User: The target is a bacterial GYD family protein: MATFILLTKLSSEGLGDPHKRENIGRKWFAEVKKKCPQVKWVDHYALLGPFDFMDIYEAPSEEEAAKVSMITMAKGAVEAETWTALPYKKFVKIAKDL

The starting nanobody, numbered sequentially along its chain, is: QVQLQESGGGLVQAGGSLRLSCAASGRTISNYIIGWFRQAPGKEREFVTAINMSSGATNYADSVKGRFTISRDNAKNTAYLQMNSLKPEDTAVYYCAGLNLNLEEDPTMRPYWGQGTQVTVSS

Folding the sequences together gives this model.
């Protein structure tokens, strides 16, 4: 299992209409849960930066992360990036072995 | 950076066939997932199909299963979408998109989009 961070940006139409935004998010989450059952969702945030949303999740491989990304692109995201995240304690352990 | 270009769109009568190509340049796409998406006027973009260029594994939206077939040719750095038994509701701009599974080459796994090709199915 690896940790991934999904960063998404919606269109201004999607952000500006609360009913559309809620519906987009609901349909997206239903689809990712259905199609990606091995994914463990950790947390989600709205962002005040160049991306609009951040979702933190665990998945068994980059192939599963790509599947999440493709669903996201189909469900209203105009931009999406997926970053691999390393837990800080694991990062420190690796750094001590150098 | 990878550049994707669709081709093969056009006007076809219902029941007809078209073959779309997604040709890549700038990078070899043998470790990519290549997907096809479509967007009709006034509608949201929807997923059509995808292929893992390395393994050959495919996935299809229910609306196109049995009618569309995705394939690959790694020697030509190209993915193909064979569309059969076309219906007026298949009318859309078709886009290909690529996700690089080699995270050393692309640590952000951002999608790279083609410019789109119009498919119009007349009744």
């Amino acid at each position: 299992m690896a940790t991934f961070i999904l960063l998404t940006k919606l269109s201004s139409e999607g952000l500006g209409d609360p009913h559309k935004r809620e519906n987009i998010g609901r349909k997206w989450f239903a689809e990712v849960k259905k199609k990606c059952p091995q994914v463990k969702w950790v947390d989600h945030y709205a962002l005040l930066g160049p991306f609009d949303f951040m979702d933190i999740y665990e998945a068994p491989s980059e192939e599963e992360a790509a599947k999440v990304s493709m669903i996201t692109m189909a469900k209203g995201a105009v931009e999406a990036e997926t970053w691999t995240a390393l837990p800080y304690k694991k990062f420190v352990k690796i750094a001590k072995d150098l | 950076q990878v550049q994707l270009q669709e081709s093969g769109g056009g006007l076809v009568q219902a029941g007809g066939s078209l073959r779309l190509s997604c040709a890549a340049s700038g990078r070899t796409i043998s470790n990519y997932i290549i997907g096809w998406f479509r967007q009709a006027p006034g509608k949201e973009r929807e997923f059509v199909t995808a292929i893992n260029m390395s393994s050959g594994a495919t996935n299809y939206a229910d609306s196109v299963k049995g009618r569309f077939t995705i394939s690959r040719d790694n020697a030509k750095n190209t993915a193909y979408l064979q569309m059969n038994s076309l219906k007026p509701e298949d009318t859309a701009v078709y886009y290909c998109a690529g996700l690089n599974l080699n995270l050393e080459e692309d640590p952000t796994m951002r999608p790279y989009w083609g410019q789109g090709t119009q498919v119009t199915v007349s009744s």

All structures and binding effects discussed here are computed predictions, not experimental measurements.

The first mutant is Asn52Leu/Ser55Ala/Met109Leu. In the binder's CDR2, Asn52 hydrogen-bonds to the target's Glu63, which Ser55 only grazes. Met109 in CDR3 lies against the target's Glu62, Ala65, Ala66 and Thr82. What happens?

Model: The combination is predicted to be strongly deleterious, with no reliable bound structure. Leucine cannot make the asparagine's side-chain hydrogen bond, and its branching may fit poorly where flexible methionine sat, but these effects can't be separated.

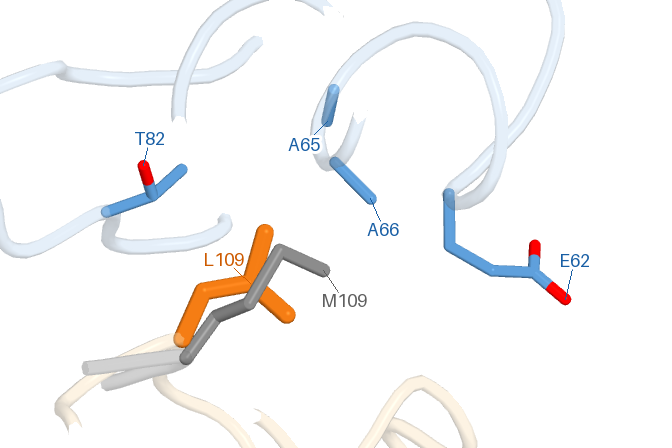
Met109Leu near the target's Glu62, Ala65, Ala66 and Thr82, with the old side chain gray, the new one orange and target residues blue. Each close-up shows one of several predicted models, with close polar atoms joined by dashes; the discussion ignores those that don't recur across predictions.

User: What about Thr108Leu/Arg110Phe/Pro111Leu in CDR3? Thr108 touches the target's Glu81 and Trp83 and hydrogen-bonds backbone to backbone with Thr82. Arg110 brushes the target's Ala80 and Glu81, while Pro111 rests on Met73 and Ala80.

Model: This is predicted to weaken binding greatly, and no convincing complex emerges. Together, the edits may disturb the stretch of loop that pairs with the target's strand.

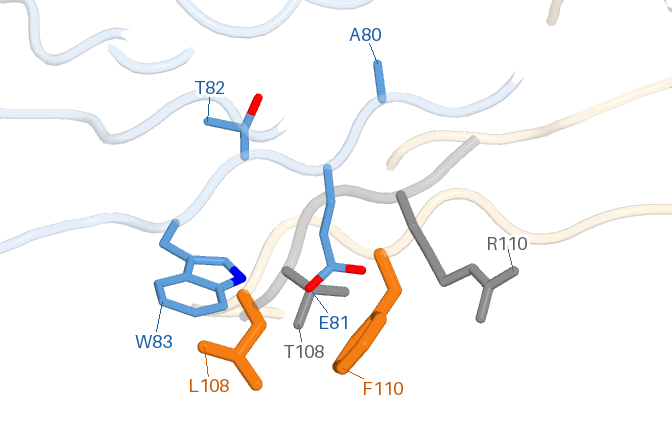
Thr108Leu and Arg110Phe beside the target's Ala80, Glu81, Thr82 and Trp83.

User: And Ile33Phe? Ile33, in CDR1, sits against Met70 on a target helix.

Model: That edit is predicted to be beneficial, and it becomes the baseline. Phe33 keeps the target's Met70 and reaches Glu63, Ala66 and Lys67. Its broad ring probably covers more of the helix, outweighing the contacts that the binder's Leu99 and Leu101 lose with Met73 and Glu63, respectively.

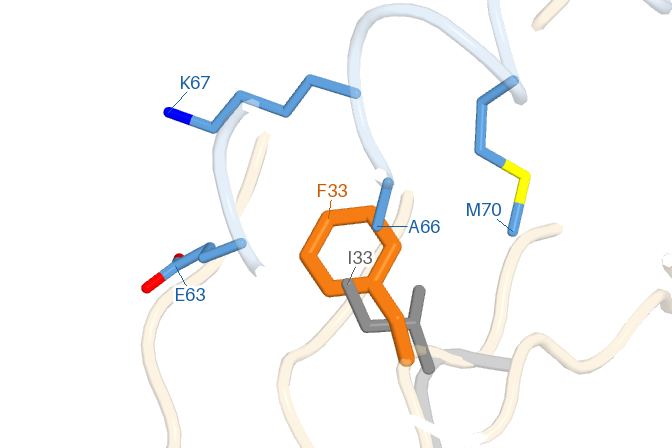
Ile33Phe with the target's Glu63, Ala66, Lys67 and Met70.

User: How does Leu103Phe fare? This CDR3 leucine touches the target's Glu62.

Model: It is predicted to be highly deleterious, leaving the binder without a dependable placement. The loop, as it stands, may be unable to seat the larger ring.

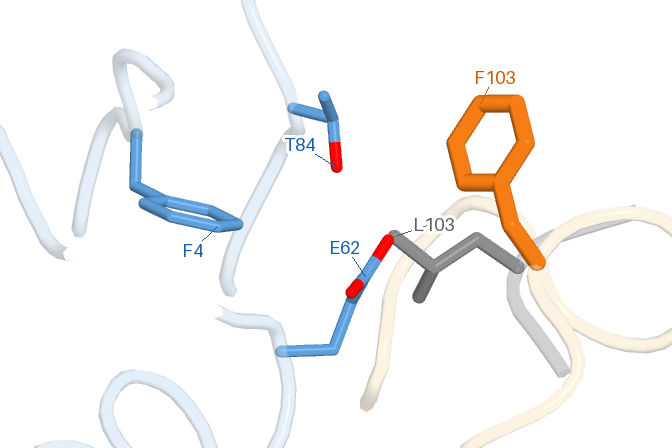
Leu103Phe near the target's Phe4, Glu62 and Thr84.

User: Consider Asn100Pro/Leu101His/Thr108Tyr, all in CDR3. Asn100 has no lasting target contact, Leu101 touches the target's Glu62, and Thr108 lies along the strand from Glu81 to Trp83.

Model: The mutant is predicted to be neutral, so the baseline stays. Pro100 skims the target's Ala66, His101 gains packing and a backbone hydrogen bond with Glu63, and Tyr108 keeps the strand contacts. The binder's framework Arg45, however, loses its hydrogen bonds to the backbone of Met73 and Ala77. Gains and losses may roughly cancel.

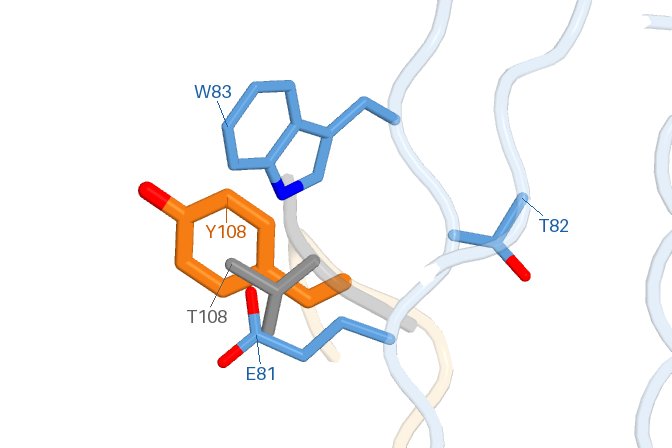
Thr108Tyr against the target's Glu81, Thr82 and Trp83.

User: What of Phe33Tyr/Leu101Ala/Thr108Asp? Phe33 covers the target helix around Ala66 and Met70, Leu101 meets Glu62, and Thr108 adjoins Glu81 and Trp83.

Model: Binding is predicted to weaken sharply, with no trustworthy arrangement of the two proteins. Aspartate could be repelled by the target's Glu81, alanine offers less surface, and tyrosine adds a hydroxyl that may be hard to bury. Any of these could contribute.

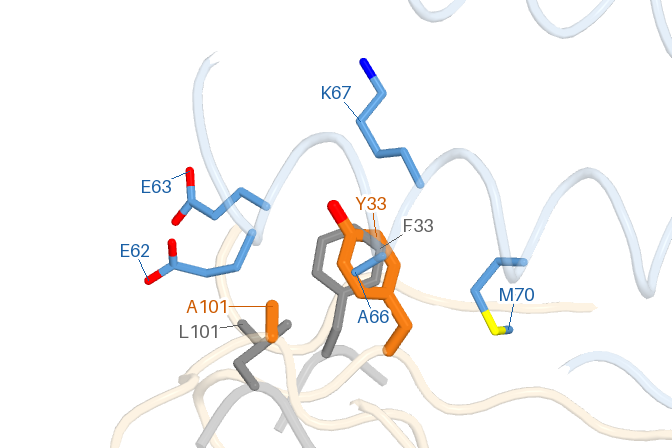
Phe33Tyr and Leu101Ala with the target's Glu62, Glu63, Ala66, Lys67 and Met70.

User: Take Phe33Trp/Asn52Tyr/Met109Asn. Phe33 lies on that same helix, Asn52 now only grazes the target's Glu63, and Met109 spans Glu62, Ala65, Ala66 and Thr82.

Model: These edits are predicted to be severely deleterious, and the bound structure is too uncertain to interpret. The bigger rings might crowd the helix, while asparagine puts a polar group into a partly nonpolar site.

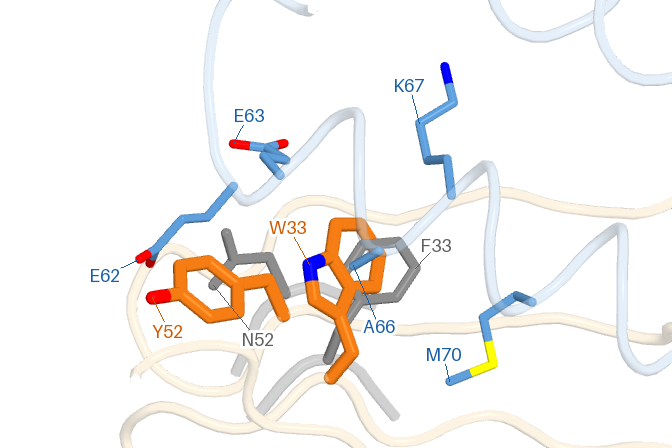
Phe33Trp and Asn52Tyr near the target's Glu62, Glu63, Ala66, Lys67 and Met70.

User: What does Thr108Tyr do alone? The threonine contacts the target's Glu81 and Trp83 and pairs with the backbone of Thr82.

Model: It is predicted to weaken binding substantially. Tyr108 retains the backbone bond and the target's Trp83 but loses Glu81, a small change that hardly explains the drop. Since tyrosine was tolerated alongside Asn100Pro/Leu101His, its fit probably depends on the rest of the loop.

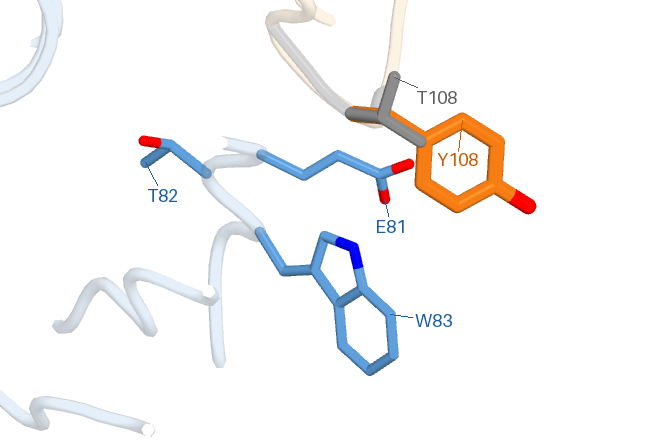
Thr108Tyr beside the target's Glu81, Thr82 and Trp83.

User: How about Asn100Pro/Leu101His/Leu103Phe? Asn100 makes no steady contact, and both leucines touch the target's Glu62.

Model: This mutant is predicted to strengthen binding, and all three edits enter the baseline. Phe103 nestles against the target's Phe4, Glu62, Thr82 and Thr84, with a backbone hydrogen bond to Glu62. His101 again packs and bonds with Glu63, and Pro100 skims Ala66. In the binder's framework, Glu44 gains a hydrogen bond to the target's Ser11 as Arg45 loses its bonds to Met73 and Ala77.

Leu103Phe alone was predicted to be highly deleterious, so the proline, the histidine or both probably shape the loop to let the ring reach the target's strands.

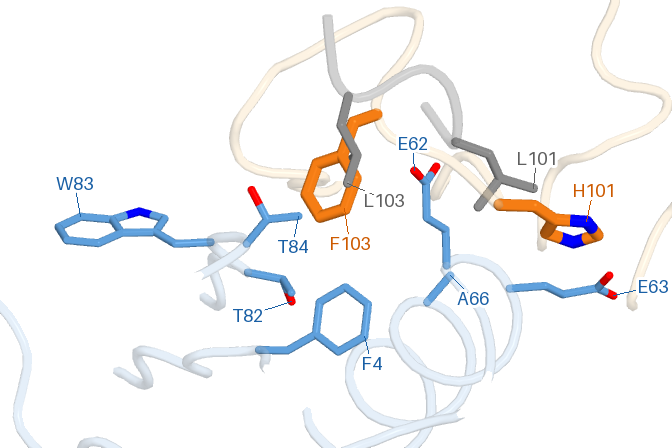
Leu103Phe and Leu101His with the target's Phe4, Glu62, Glu63, Ala66, Thr82, Trp83 and Thr84.

User: Next is Phe33Pro/Ala50Met/Thr108Val. Phe33 now rests on the target's Ala66, Lys67 and Met70, Ala50 in CDR2 is just within reach of Met70, and Thr108 still follows the strand at Thr82.

Model: The set is predicted to be very deleterious. Met50 does press on the target's Met70, but Pro33 loses Lys67, Val108 loses the backbone bond to Thr82, and the binder's His101 leaves Glu63. With new CDR1 contacts appearing too, the binder seems to shift into a less favorable position.

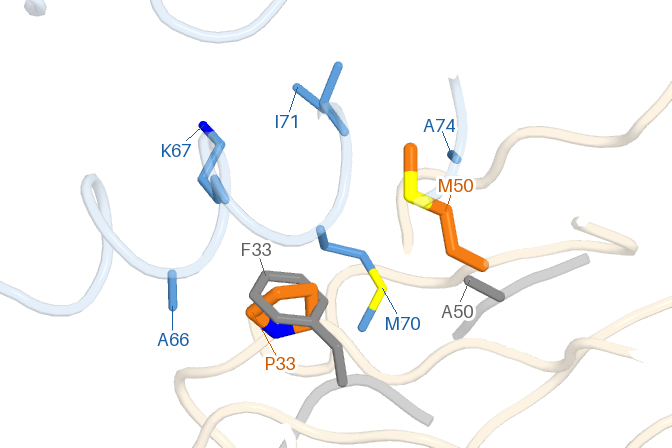
Phe33Pro and Ala50Met near the target's Ala66, Lys67, Met70, Ile71 and Ala74.

User: And His101Ala? The histidine lies against the target's Glu63 and shares a backbone hydrogen bond with it.

Model: A large weakening of binding is predicted. Ala101 makes only glancing contact with the target's Glu62, Glu63 and Ala66. Alanine has the same backbone atoms, yet the bond disappears, suggesting that a larger side chain helps hold the loop against the helix.

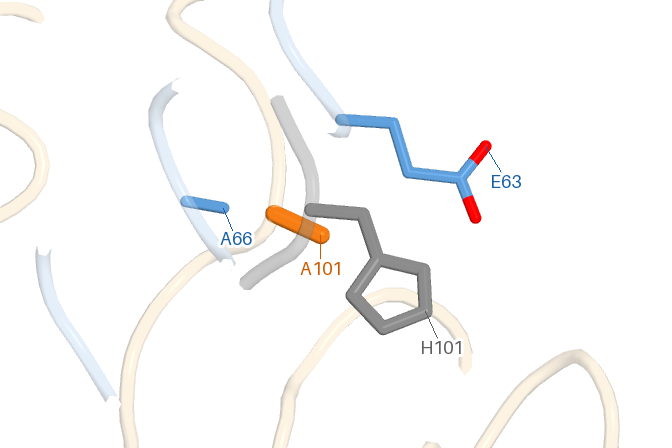
His101Ala beside the target's Glu63 and Ala66.

User: What happens with Phe33Val/Asn59Ser/Arg110Gln? Phe33 covers the target's Ala66, Lys67 and Met70. Asn59 in CDR2 brushes the target's Glu31 and Lys35, as Arg110 does Ala80 and Glu81.

Model: They are predicted to be strongly deleterious, yielding no credible complex. Valine probably covers too little of the helix, though the other edits may matter despite their marginal contacts.

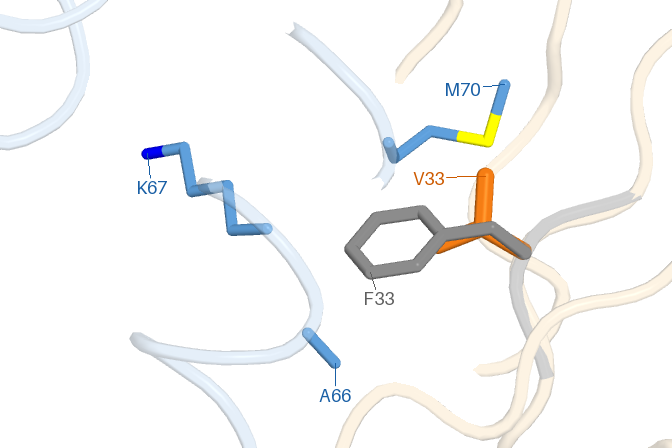
Phe33Val, laid onto the baseline's pose, with the target's Ala66, Lys67 and Met70.

User: What about Phe33Ser/Asn59Gly/Phe103Ile? Phe33 and Asn59 sit as just described, and Phe103 contacts the target's Phe4, Glu62, Thr82 and Thr84.

Model: This is predicted to weaken binding drastically, and the binder finds no well-defined position. Removing both rings probably strips packing from helix and strands at once, while glycine may loosen CDR2.

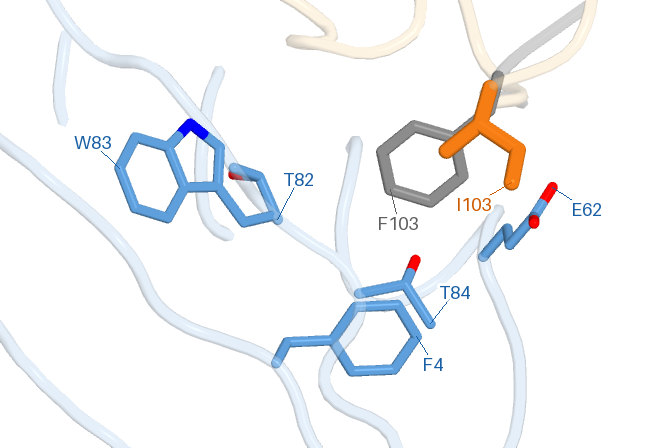
Phe103Ile near the target's Phe4, Glu62, Thr82, Trp83 and Thr84.

User: Consider Asn102Arg/Thr108Tyr/Pro111Phe in CDR3. Asn102 touches the target's Glu62, Thr108 runs along Glu81, Thr82 and Trp83, and Pro111 rests on Met73.

Model: Together they are predicted to be beneficial, and the baseline takes all three. Arg102 forms a salt bridge with the target's Glu62, Phe111 spreads over Ser69, Met70 and Met73, and Tyr108 preserves the strand contacts. The binder's Ala50 now packs against Met70, although His101 loses its backbone bond to Glu63. Charge pairing and a ring among methionines are both plausible gains, but no edit can be credited individually.

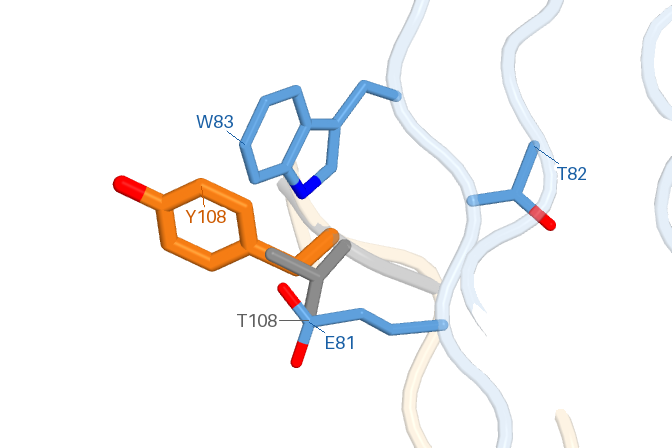
Thr108Tyr with the target's Glu81, Thr82 and Trp83.

User: How does His101Leu/Phe103Leu/Tyr108Val compare? His101 touches the target's Glu63. Phe103 meets Phe4, Glu62, Thr82, Trp83 and Thr84, and Tyr108 lies on Glu81 and Trp83 while bonding to Thr82.

Model: It is predicted to weaken binding. Leu103 keeps only the target's Glu62, and Leu101 trades packing on Glu63 for a backbone bond. Val108 still touches Glu81 and Trp83, but the bond to Thr82 passes to the binder's Met109. The lost packing of the Phe103 ring is a likely contributor.

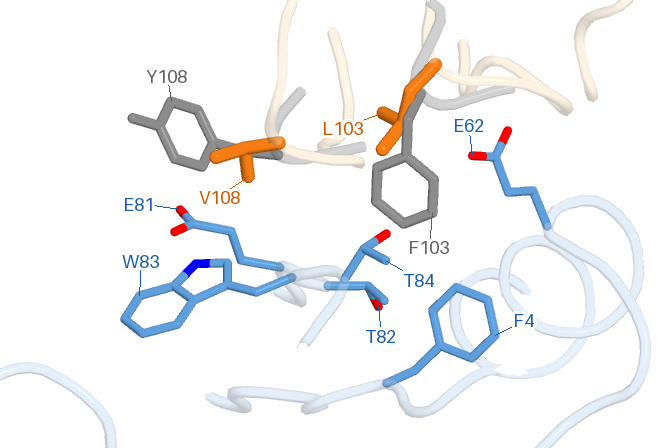
Phe103Leu and Tyr108Val near the target's Phe4, Glu62, Glu81, Thr82, Trp83 and Thr84.

User: And Leu99Ile? This CDR3 leucine sits on the target's Ala66, Ser69 and Met70.

Model: The swap is predicted to be deleterious. Ile99 keeps the target's Ser69 and Met70 but exchanges Ala66 for Met73. The binder's Glu44, Arg45 and Asn52 also lose hydrogen bonds to Ser11, Val78 and Glu63, respectively. Branching closer to the backbone may nudge the whole binder out of place.

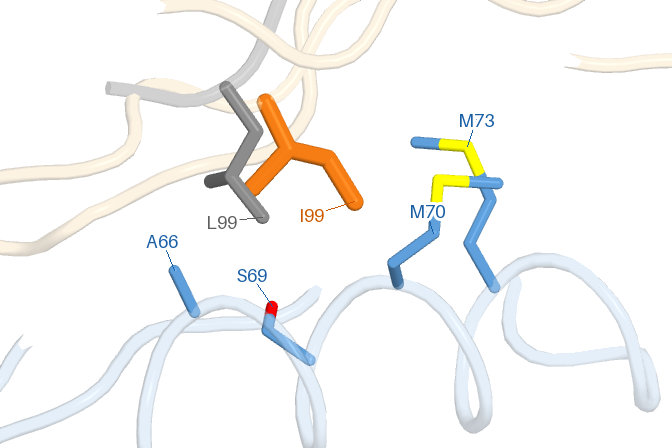
Leu99Ile with the target's Ala66, Ser69, Met70 and Met73.

User: What does Asn52Arg do? In this baseline, Asn52 hydrogen-bonds to the target's Glu63.

Model: Arginine here is predicted to weaken binding. Despite its opposite charge, it only grazes the target's Glu63, and the binder's His101 loses contact with that residue too. The side chain is probably too long for a gap that asparagine bridges.

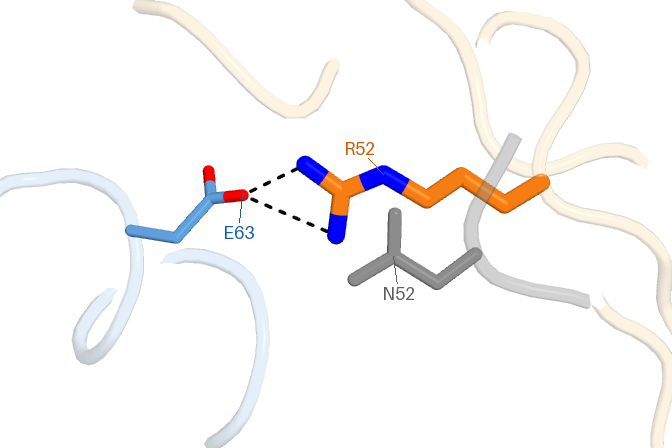
Asn52Arg beside the target's Glu63.

User: Which design is best overall?

Model: The baseline carrying Ile33Phe/Asn100Pro/Leu101His/Asn102Arg/Leu103Phe/Thr108Tyr/Pro111Phe is predicted to bind far more strongly than the starting nanobody, with a confidently modelled interface.

Its sequence is: QVQLQESGGGLVQAGGSLRLSCAASGRTISNYFIGWFRQAPGKEREFVTAINMSSGATNYADSVKGRFTISRDNAKNTAYLQMNSLKPEDTAVYYCAGLPHRFEEDPYMRFYWGQGTQVTVSS

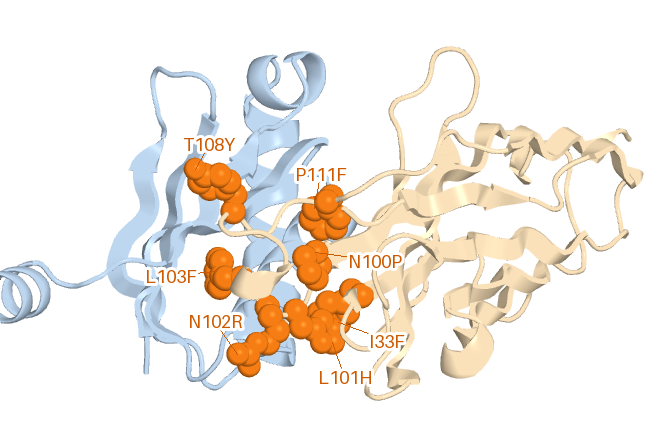
The whole final complex, with the target pale blue, the binder pale orange and side chains that differ from the start as orange spheres.

User: What does this target want from a binder?

Model: The predictions favor nonpolar cover over the target helix from Ala65 to Ala74, especially Met70 and Met73. The binder supplies it with phenylalanine at 33 and 111, leucine at 99, methionine at 109, and the framework's Phe37, Phe47 and Trp113.

At the helix's acidic end, they favor binder Arg102 paired with Glu62, and His101 and a short, polar Asn52 at Glu63. Along the target's strands, they favor a Phe103 ring reaching Phe4 and Thr84, and backbone pairing between position 108 and Thr82. The rings at 103 and 108 appear to need the loop containing Pro100 and His101, as each is predicted to be deleterious without that pair.

The predictions argue against alanine at 101, isoleucine at 99 and arginine at 52. They also disfavor replacing Phe33, Phe103 or Met109, though that evidence comes only from combined edits.